The target is a glyoxalase from Azospirillum.

Target sequence: MSDQTVIHPPSGTGILIAVGGAEDGLIDQHFGQAEEFLVYALEPGGGRLIERRFIAVHSRGGEDRRATIVRMLGDCRALLVAKVGEAPRKLLADAGIEATDRFAGRSVEAALAELAMTA

Starting nanobody sequence: EVQLVESGGGVVQPGGSLRLSCAASGFTFSRSAMYWYRQAAGIERELIASINREGIPNYVDSVKGRFTISRDNSENTMYLQMNSLRAEDTGLYYCAALEITITPPGYFSLRDFWGQGTLVTVSS

In silico complex, binder last:
């Protein structure tokens, strides 16, 4: 690995959720256009931001963009973006990352609260 | 087998109303967020309304105030009341669902389902 150890959240659910480029607090970046991901620890009632991960920081020479994203989000269980095509969705799913665009246009806070609801 | 079956589409005049239904089976409806998408000819499907597991709705600006999404968990059915219909509302309307499962200590699953669509035509 290049040099950065991802800081995992305190225990709780143990689930990390990535969000594509939601700098303005809204889920409005397409998978193909996102340059960064905000990583949240899923907690009762919502999520807590633990870090931002930039594709440019994680890129390796000759590595495909999608491969970089899979590797840099390897500890995440889901990826929220405004739009994601079937091919990248399947690629991420094969790596254990559930990508979805069902929260397009929603605030990150509202989306994470929805995901954090349990039975 | 998972099924989402839309109904209630048809032909209406501008200013008219329609009520769409989506009957669901084969997954846990009460743990699912539910969605209406619309697809006009030649373009990609677009989300127009959603309703979360607690019944809290969300709408895109173009339908806000005219469309009302609702759900009945006892009947495993979601609805879309469409009022003040416009020509630009013409399209194929799809029901969709996102089943969210969290089981401690770390199980997390999202399952996406799509219906077949019901046609809405708004024309003079």
């Amino acid at each position: 690995m290049s040099d950065q150890t991802v800081i995992h959240p305190p225990s709780g659910t143990g689930i990390l959720i990535a969000v594509g480029g939601a700098e303005d607090g809204l889920i409005d970046q397409h998978f193909g256009q996102a340059e960064e991901f905000l990583v949240y620890a899923l907690e009762p009632g919502g999520g807590r931001l633990i870090e931002r991960r930039f594709i440019a920081v994680h890129s390796r020479g000759g590595e495909d963009r999608r491969a970089t994203i899979v590797r840099m989000l390897g500890d995440c269980r889901a990826l929220l973006v405004a739009k994601v095509g079937e091919a990248p969705r399947k690629l991420l799913a094969d790596a254990g990352i559930e990508a979805t665009d069902r929260f397009a246009g929603r605030s990150v806070e509202a989306a994470l609260a929805e995901l954090a609801m349990t039975a | 087998e998972v099924q989402l079956v839309e109904s209630g589409g048809g032909v209406v005049q501008p200013g008219g109303s329609l009520r769409l239904s989506c009957a669901a089976s084969g997954f846990t409806f009460s743990r699912s967020a539910m969605y209406w998408y619309r697809q006009a000819a030649g373009i990609e499907r677009e989300l127009i309304a959603s309703i979360n597991r607690e019944g809290i709705p969300n709408y895109v600006d173009s339908v806000k105030g005219r469309f009302t999404i609702s759900r009945d968990n006892s009947e495993n059915t979601m609805y879309l009341q469409m009022n003040s219909l416009r020509a630009e509302d013409t399209g194929l309307y799809y029901c969709a669902a996102l089943e969210i499962t969290i089981t401690p200590p770390g199980y997390f699953s999202l399952r996406d389902f799509w219906g077949q669509g019901t046609l809405v035509t708004v024309s003079s």

All structures and outcomes here are computed, and none has been confirmed by experiment.

The first candidate, F108Q, is predicted to lower affinity sharply relative to the starting design, which serves as the template. In the binder's CDR3 loop, F108 lies against target I15, I17, L42, R77, A78 and L115, and its backbone forms a hydrogen bond to R77. The glutamine variant yields no reliable model of the complex, so its contacts are unknown. The patch is largely hydrocarbon, however, and an amide buried there would probably give up its bonds to water with little in return.

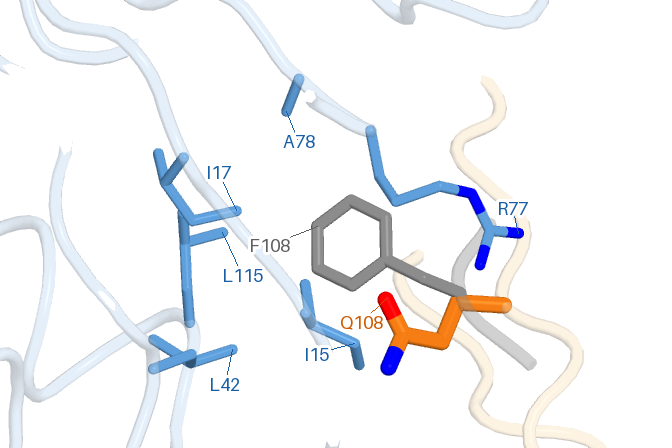
F108Q laid onto the template's pose among target I15, I17, L42, R77, A78 and L115, with the old side chain gray, the new one orange and target residues blue. These views use one predicted model apiece and draw its polar contacts as dashes; some don't hold up in repeat predictions, and the text doesn't count them.

The R53V candidate's predicted binding parallels that of the template. In CDR2, binder R53 hydrogen-bonds to the backbone of target E114 and M117 and rests against M117, in a helical stretch. Valine gives up the hydrogen bonds but touches both M117 and T118, while binder I102 gains contact with target A119. Nonpolar contact seems to make up for the polar bonds, and with no net gain the template stays as it is.

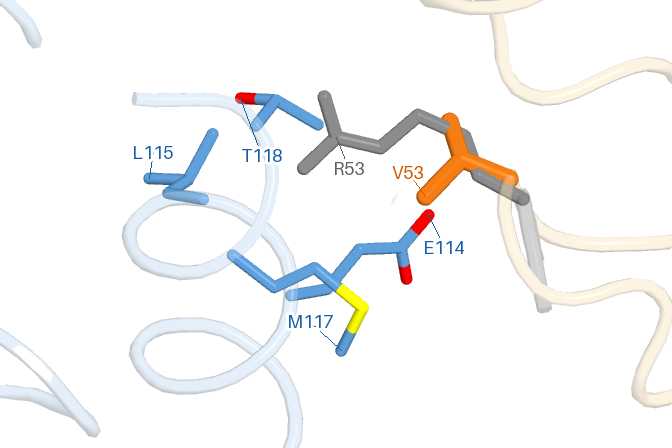
R53V beside target E114, L115, M117 and T118.

If A33L is applied to the binder, modelled binding goes up by a wide margin. The CDR1 alanine only grazes target E114, whereas leucine reaches target F103. A branched aliphatic group is a good partner for an aromatic ring, and the longer side chain probably covers nonpolar surface that a methyl group leaves exposed. The gain comes even though binder F108 loses touch with target L115. This candidate becomes the template.

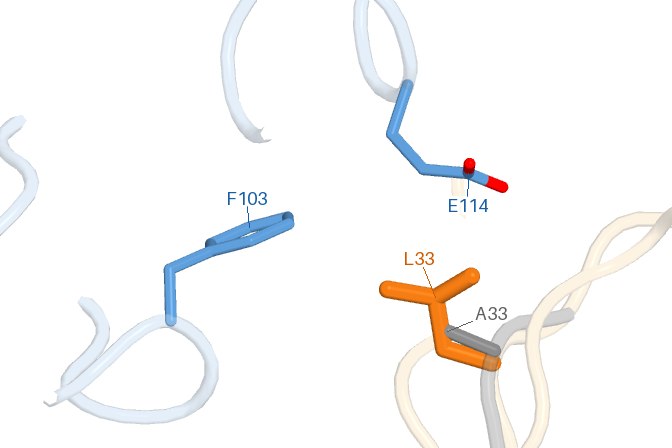
A33L with target F103 and E114.

With L33V and L110Y together, the binder's predicted hold on the target loosens greatly. In the template, binder L33 meets target F103, and L110 in CDR3 lies against target E98, on a strand. The candidate cannot be placed on the target with confidence. Valine may be too short to reach the ring, and tyrosine may be too bulky beside the strand, but the two effects cannot be separated. Both leucines are retained.

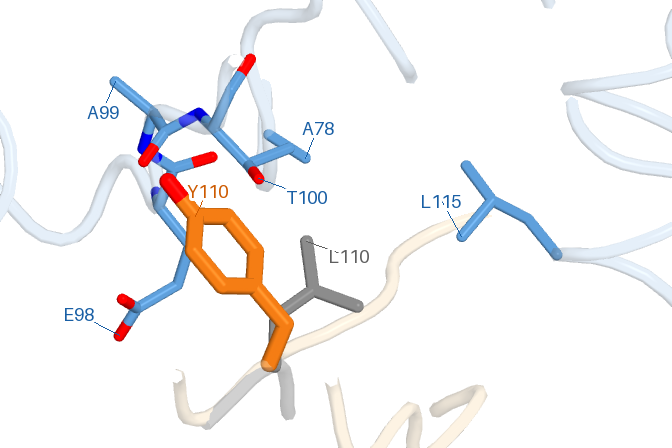
L110Y laid onto the template's pose near target A78, E98, A99, T100 and L115.

The computed annotation for E54I with D112Y is strongly affinity-reducing. Binder E54 in CDR2 touches target M117, while D112 in CDR3 forms salt bridges with target R89 and R102. No dependable arrangement emerges for the candidate. Tyrosine cannot supply the negative charge that suits two arginines, which makes it the likelier cause on chemical grounds, although the pair of swaps does not establish this.

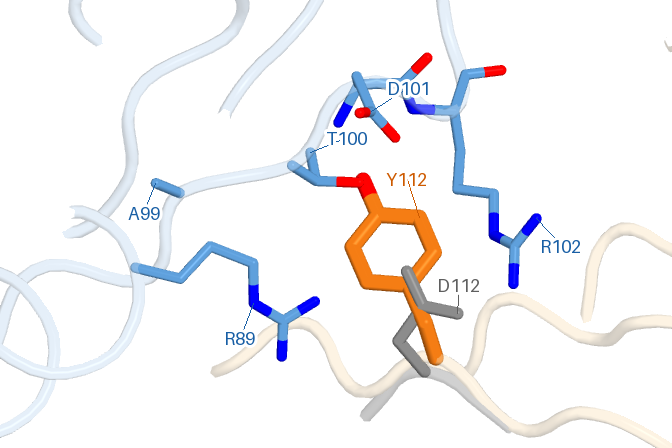
D112Y laid onto the template's pose near target R89, T100, D101 and R102.

Adding R53H and I100F to the binder is expected to make binding much weaker. In this template, binder R53 makes both a salt bridge with target E114 and a hydrogen bond to its backbone, and also touches M117. Histidine, shorter and mostly uncharged, merely rests against E114. In CDR3, phenylalanine keeps the contact of I100 with target L115 and adds T118.

Elsewhere, binder Y37 gains packing against target R102, but binder R31, I102 and F108 lose target A119, A116 and L42, respectively. The missing polar bonds could be responsible, as could a ring that displaces its neighbours. Neither swap is kept.

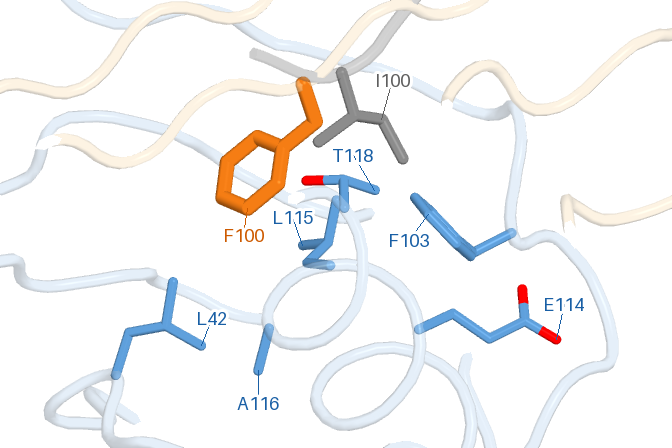
I100F among target L42, F103, E114, L115, A116 and T118.

The candidate carrying R31I and R53H is annotated as affinity-lowering in the prediction. Binder R31 in CDR1 lies against target A119, whereas isoleucine only brushes T118. Histidine keeps the contact with target M117 this time, but again lacks the bonds to E114. Binder I100, I102 and L110 pick up target T118, A119 and T100, respectively, while contacts with target A116 and L42 disappear. Both candidates containing R53H rank below the template, which casts suspicion on histidine without isolating it.

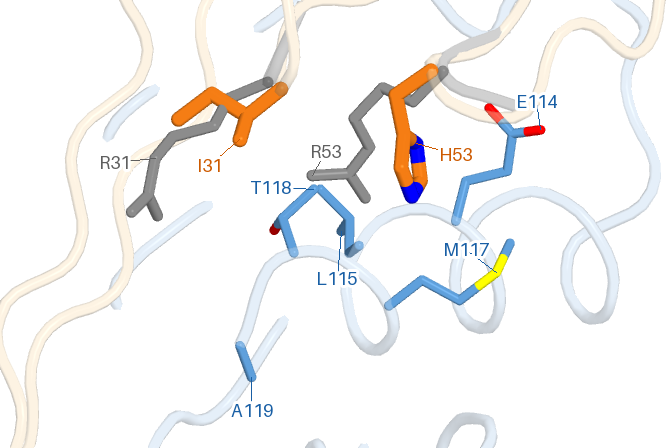
R53H and R31I beside target E114, L115, M117, T118 and A119.

In modelled binding, the candidate with R31V and D112F falls far short of the template. Valine makes no lasting contact with the target. Phenylalanine still lies against target R102, but the salt bridges to R89 and R102 are gone. The binder also shifts on the target: its Y35 no longer packs against R102, its I102 leaves A116, and its F108 exchanges L42 for L115. Although the swaps are confounded, the result suggests that contact with an arginine is a poor substitute for pairing with its charge.

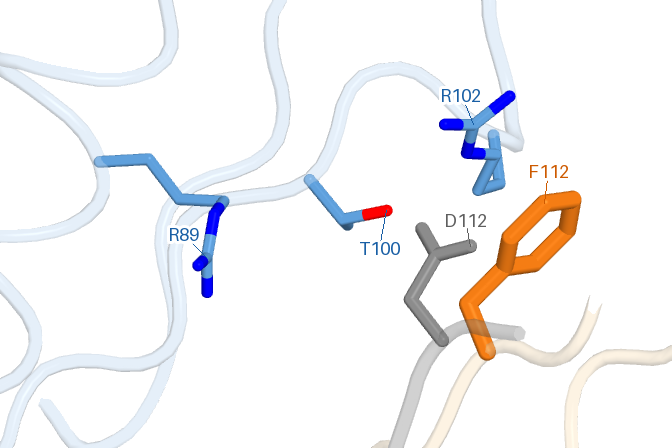
D112F with target R89, T100 and R102.

If F113D is applied, predicted binding goes down. Binder F113 in CDR3 hydrogen-bonds to target R102 through its backbone, whereas aspartate scarcely reaches that residue. Both side chains sit on the same backbone atoms, so the effect is probably indirect, with the ring helping to hold the loop in a shape that presents the bond. A negative charge near an arginine does not by itself make a salt bridge.

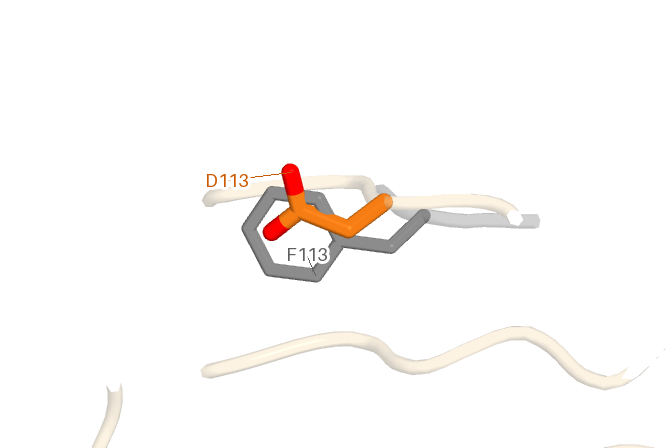
F113D, with no target residue close enough to be drawn.

With A96W, the computed hold on the target loosens greatly. Binder A96, at the base of CDR3, has only a marginal contact with target R102, and the tryptophan variant gives no trustworthy complex to inspect. The large indole may crowd the arginine or disturb the binder's own loop. Sparse contact with the target need not mean that there is room to fill.

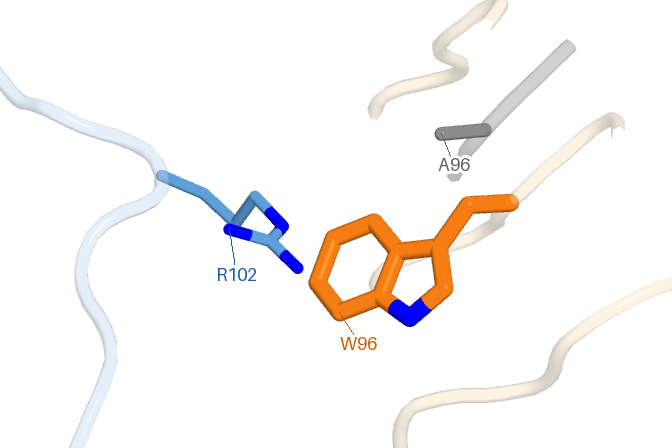
A96W beside target R102.

For E54L, the predicted annotation is affinity-neutral. Glutamate and leucine both lie against target M117, and no other contact changes. The methionine appears to need only some hydrocarbon from this side chain, with the charge contributing little. The template keeps E54.

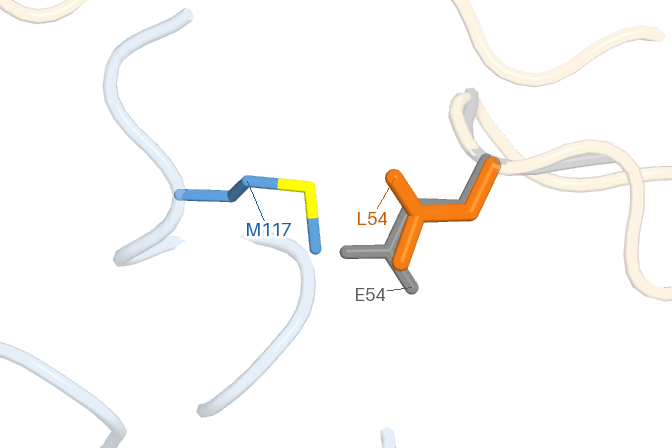
E54L beside target M117.

Adding F108M is expected to leave binding about the same. In the template, the ring contacts target I15, I17, L42, R77 and A78. Methionine keeps I15, I17 and R77 and trades the others for L115. Binder G106 also gains a backbone-to-backbone hydrogen bond with target T13, while binder I102 loses target A116. Methionine resembles glutamine in length and flexibility, so their different outcomes suggest that this patch needs nonpolar character more than an aromatic ring. The swap is not carried forward.

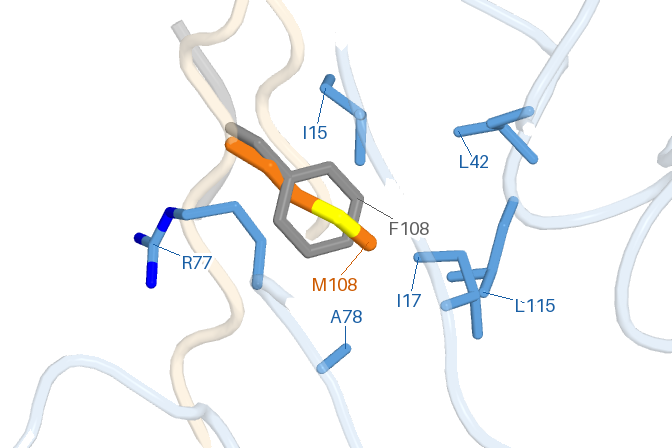
F108M among target I15, I17, L42, R77, A78 and L115.

Candidate D112G is predicted to be strongly affinity-lowering. Glycine removes the side chain that bridges target R89 and R102, and the binder finds no convincing placement. Because this swap is made alone, it shows that the position matters in its own right. Glycine may also make the loop more flexible, but loss of the carboxylate is the explanation that fits the tyrosine and phenylalanine candidates too.

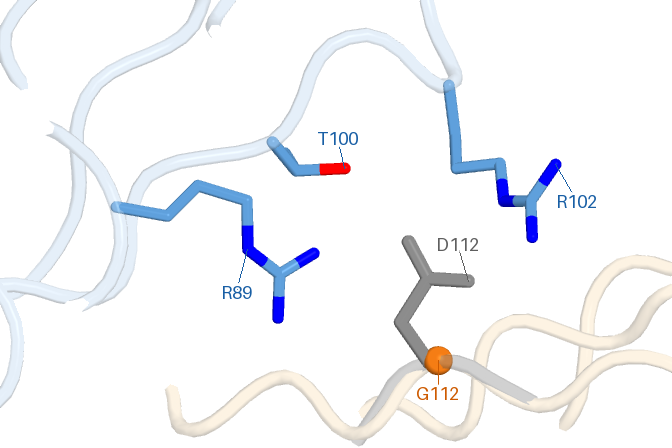
D112G laid onto the template's pose near target R89, T100 and R102.

The candidate combining R53I and D112E outperforms the template in predicted binding. Isoleucine gives up the bonds to target E114 and settles against M117 and T118, much as valine does. Glutamate preserves the salt bridges with target R89 and R102 on a side chain one methylene longer. Binder I100 gains target T118, binder I102 moves from target A116 to A119, and binder F108 gains target E98. Against this, binder R31 leaves target A119, and binder N52 loses a hydrogen bond to target E114.

The longer acid may reach the arginines more comfortably, or isoleucine may fit the helix better, but neither can be credited alone. Both swaps enter the template, joining A33L.

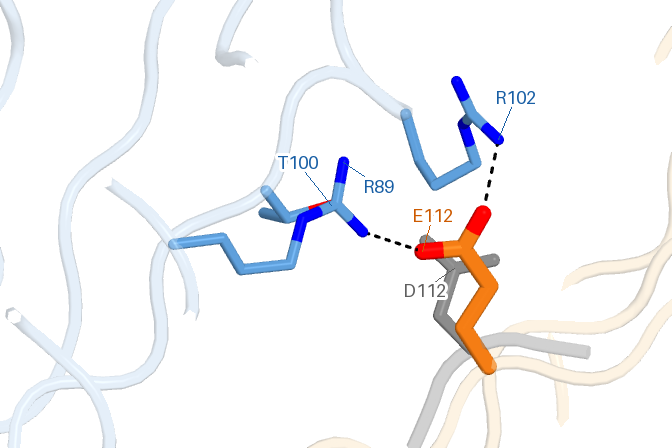
D112E with target R89, T100 and R102.

If F108L is applied to this template, computed binding goes up. Leucine keeps the ring's contacts with target I15, R77, A78 and E98, but loses I17 and the backbone hydrogen bond to R77. The contacts alone therefore do not explain the gain. The result does agree with the methionine candidate in suggesting that a sizeable nonpolar side chain can serve here without being aromatic. F108L is carried forward.

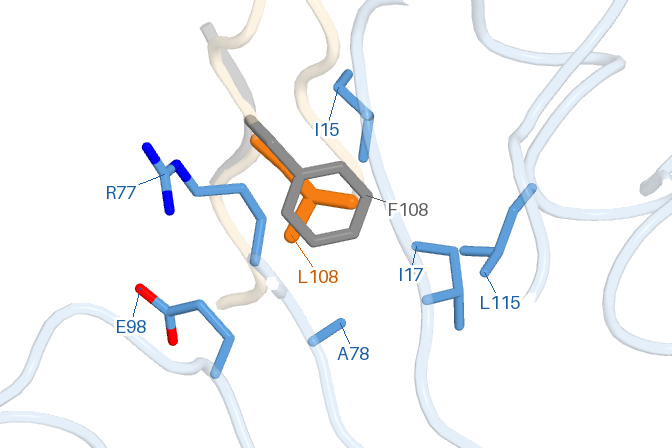
F108L among target I15, I17, R77, A78, E98 and L115.

With L98V, the modelled hold on the target loosens sharply. Binder L98 in CDR3 lies against both R102 and F103 in a target loop, and valine retains only R102. The swap preserves hydrophobicity but shortens the side chain, so reach is the probable issue. It mirrors A33L, where a large predicted gain accompanies a new contact with the same target ring. The template keeps L98.

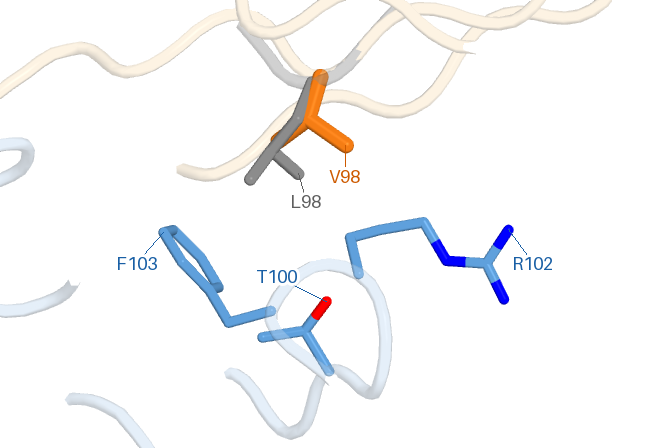
L98V with target T100, R102 and F103.

On the current template, the computed annotation for E54L is affinity-neutral. Leucine again takes over the contact with target M117, while binder R31 stops packing against target T118. The same outcome in two backgrounds supports the view that this position does not depend on its charge. The swap is not adopted.

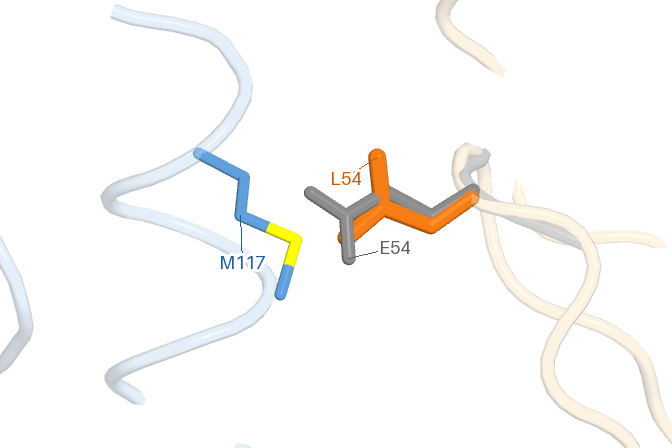
E54L next to target M117.

Adding R31E and G106S should, by prediction, make little difference to binding. In this template, binder R31 rests on target T118 and hydrogen-bonds to its backbone, whereas glutamate only skims it. In CDR3, G106 has faint contacts with target G14, I15 and R77, and serine remains in similarly light touch with the last two. Unless opposing effects cancel, both positions seem peripheral. The template is unchanged.

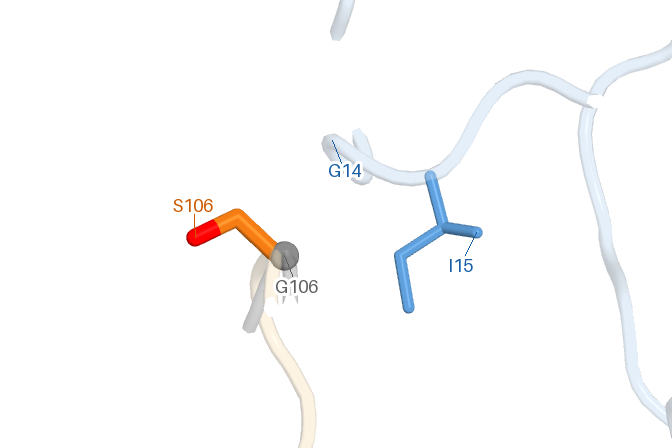
G106S beside target G14 and I15.

The best design overall carries A33L, R53I, F108L and D112E. Its predicted binding is far better than that of the starting nanobody, and its interface is modelled with confidence.

Final sequence: EVQLVESGGGVVQPGGSLRLSCAASGFTFSRSLMYWYRQAAGIERELIASINIEGIPNYVDSVKGRFTISRDNSENTMYLQMNSLRAEDTGLYYCAALEITITPPGYLSLREFWGQGTLVTVSS

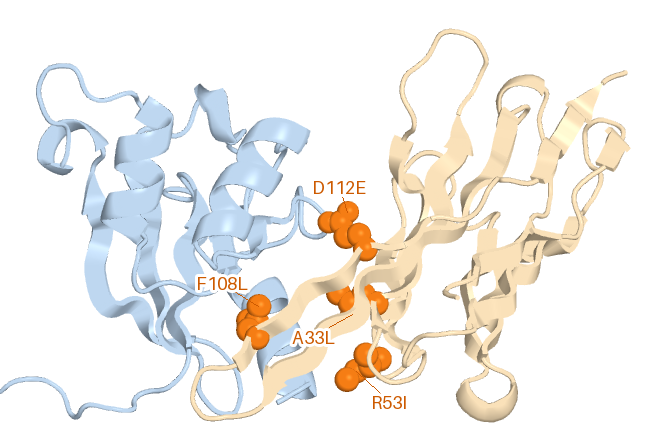
The whole final complex, with the target pale blue, the binder pale orange and the side chains that differ from the start as orange spheres.

The predictions favor a binder that satisfies both the charge and the nonpolar surface around target R102 and F103. Binder position 112 calls for an acid that pairs with target R89 and R102, and glutamate serves in the best design despite the nearby like charge of target D101. Binder positions 33 and 98 call for aliphatic side chains long enough to reach target F103, with leucine preferred at each. Around them, binder Y35 and Y37 hydrogen-bond to target R102, binder E44 pairs with target K83, and binder N52 hydrogen-bonds to target E114, though no swap tests these residues.

At the patch around target I15, R77 and A78, the predictions favor a substantial nonpolar residue at binder position 108, with leucine ahead of phenylalanine and methionine about level with phenylalanine. Along target L115 to A119, the best design presents isoleucines at 53, 100 and 102. Binder position 54 accepts glutamate or leucine, and positions 31 and 106 appear to allow some variation.

The changes to avoid are removing the charge at binder position 112, shortening L98, and placing glutamine at 108, tryptophan at 96 or aspartate at 113. Valine at 33, histidine at 53 and aromatic rings at 100 or 110 also warrant caution, although they appear only in paired swaps.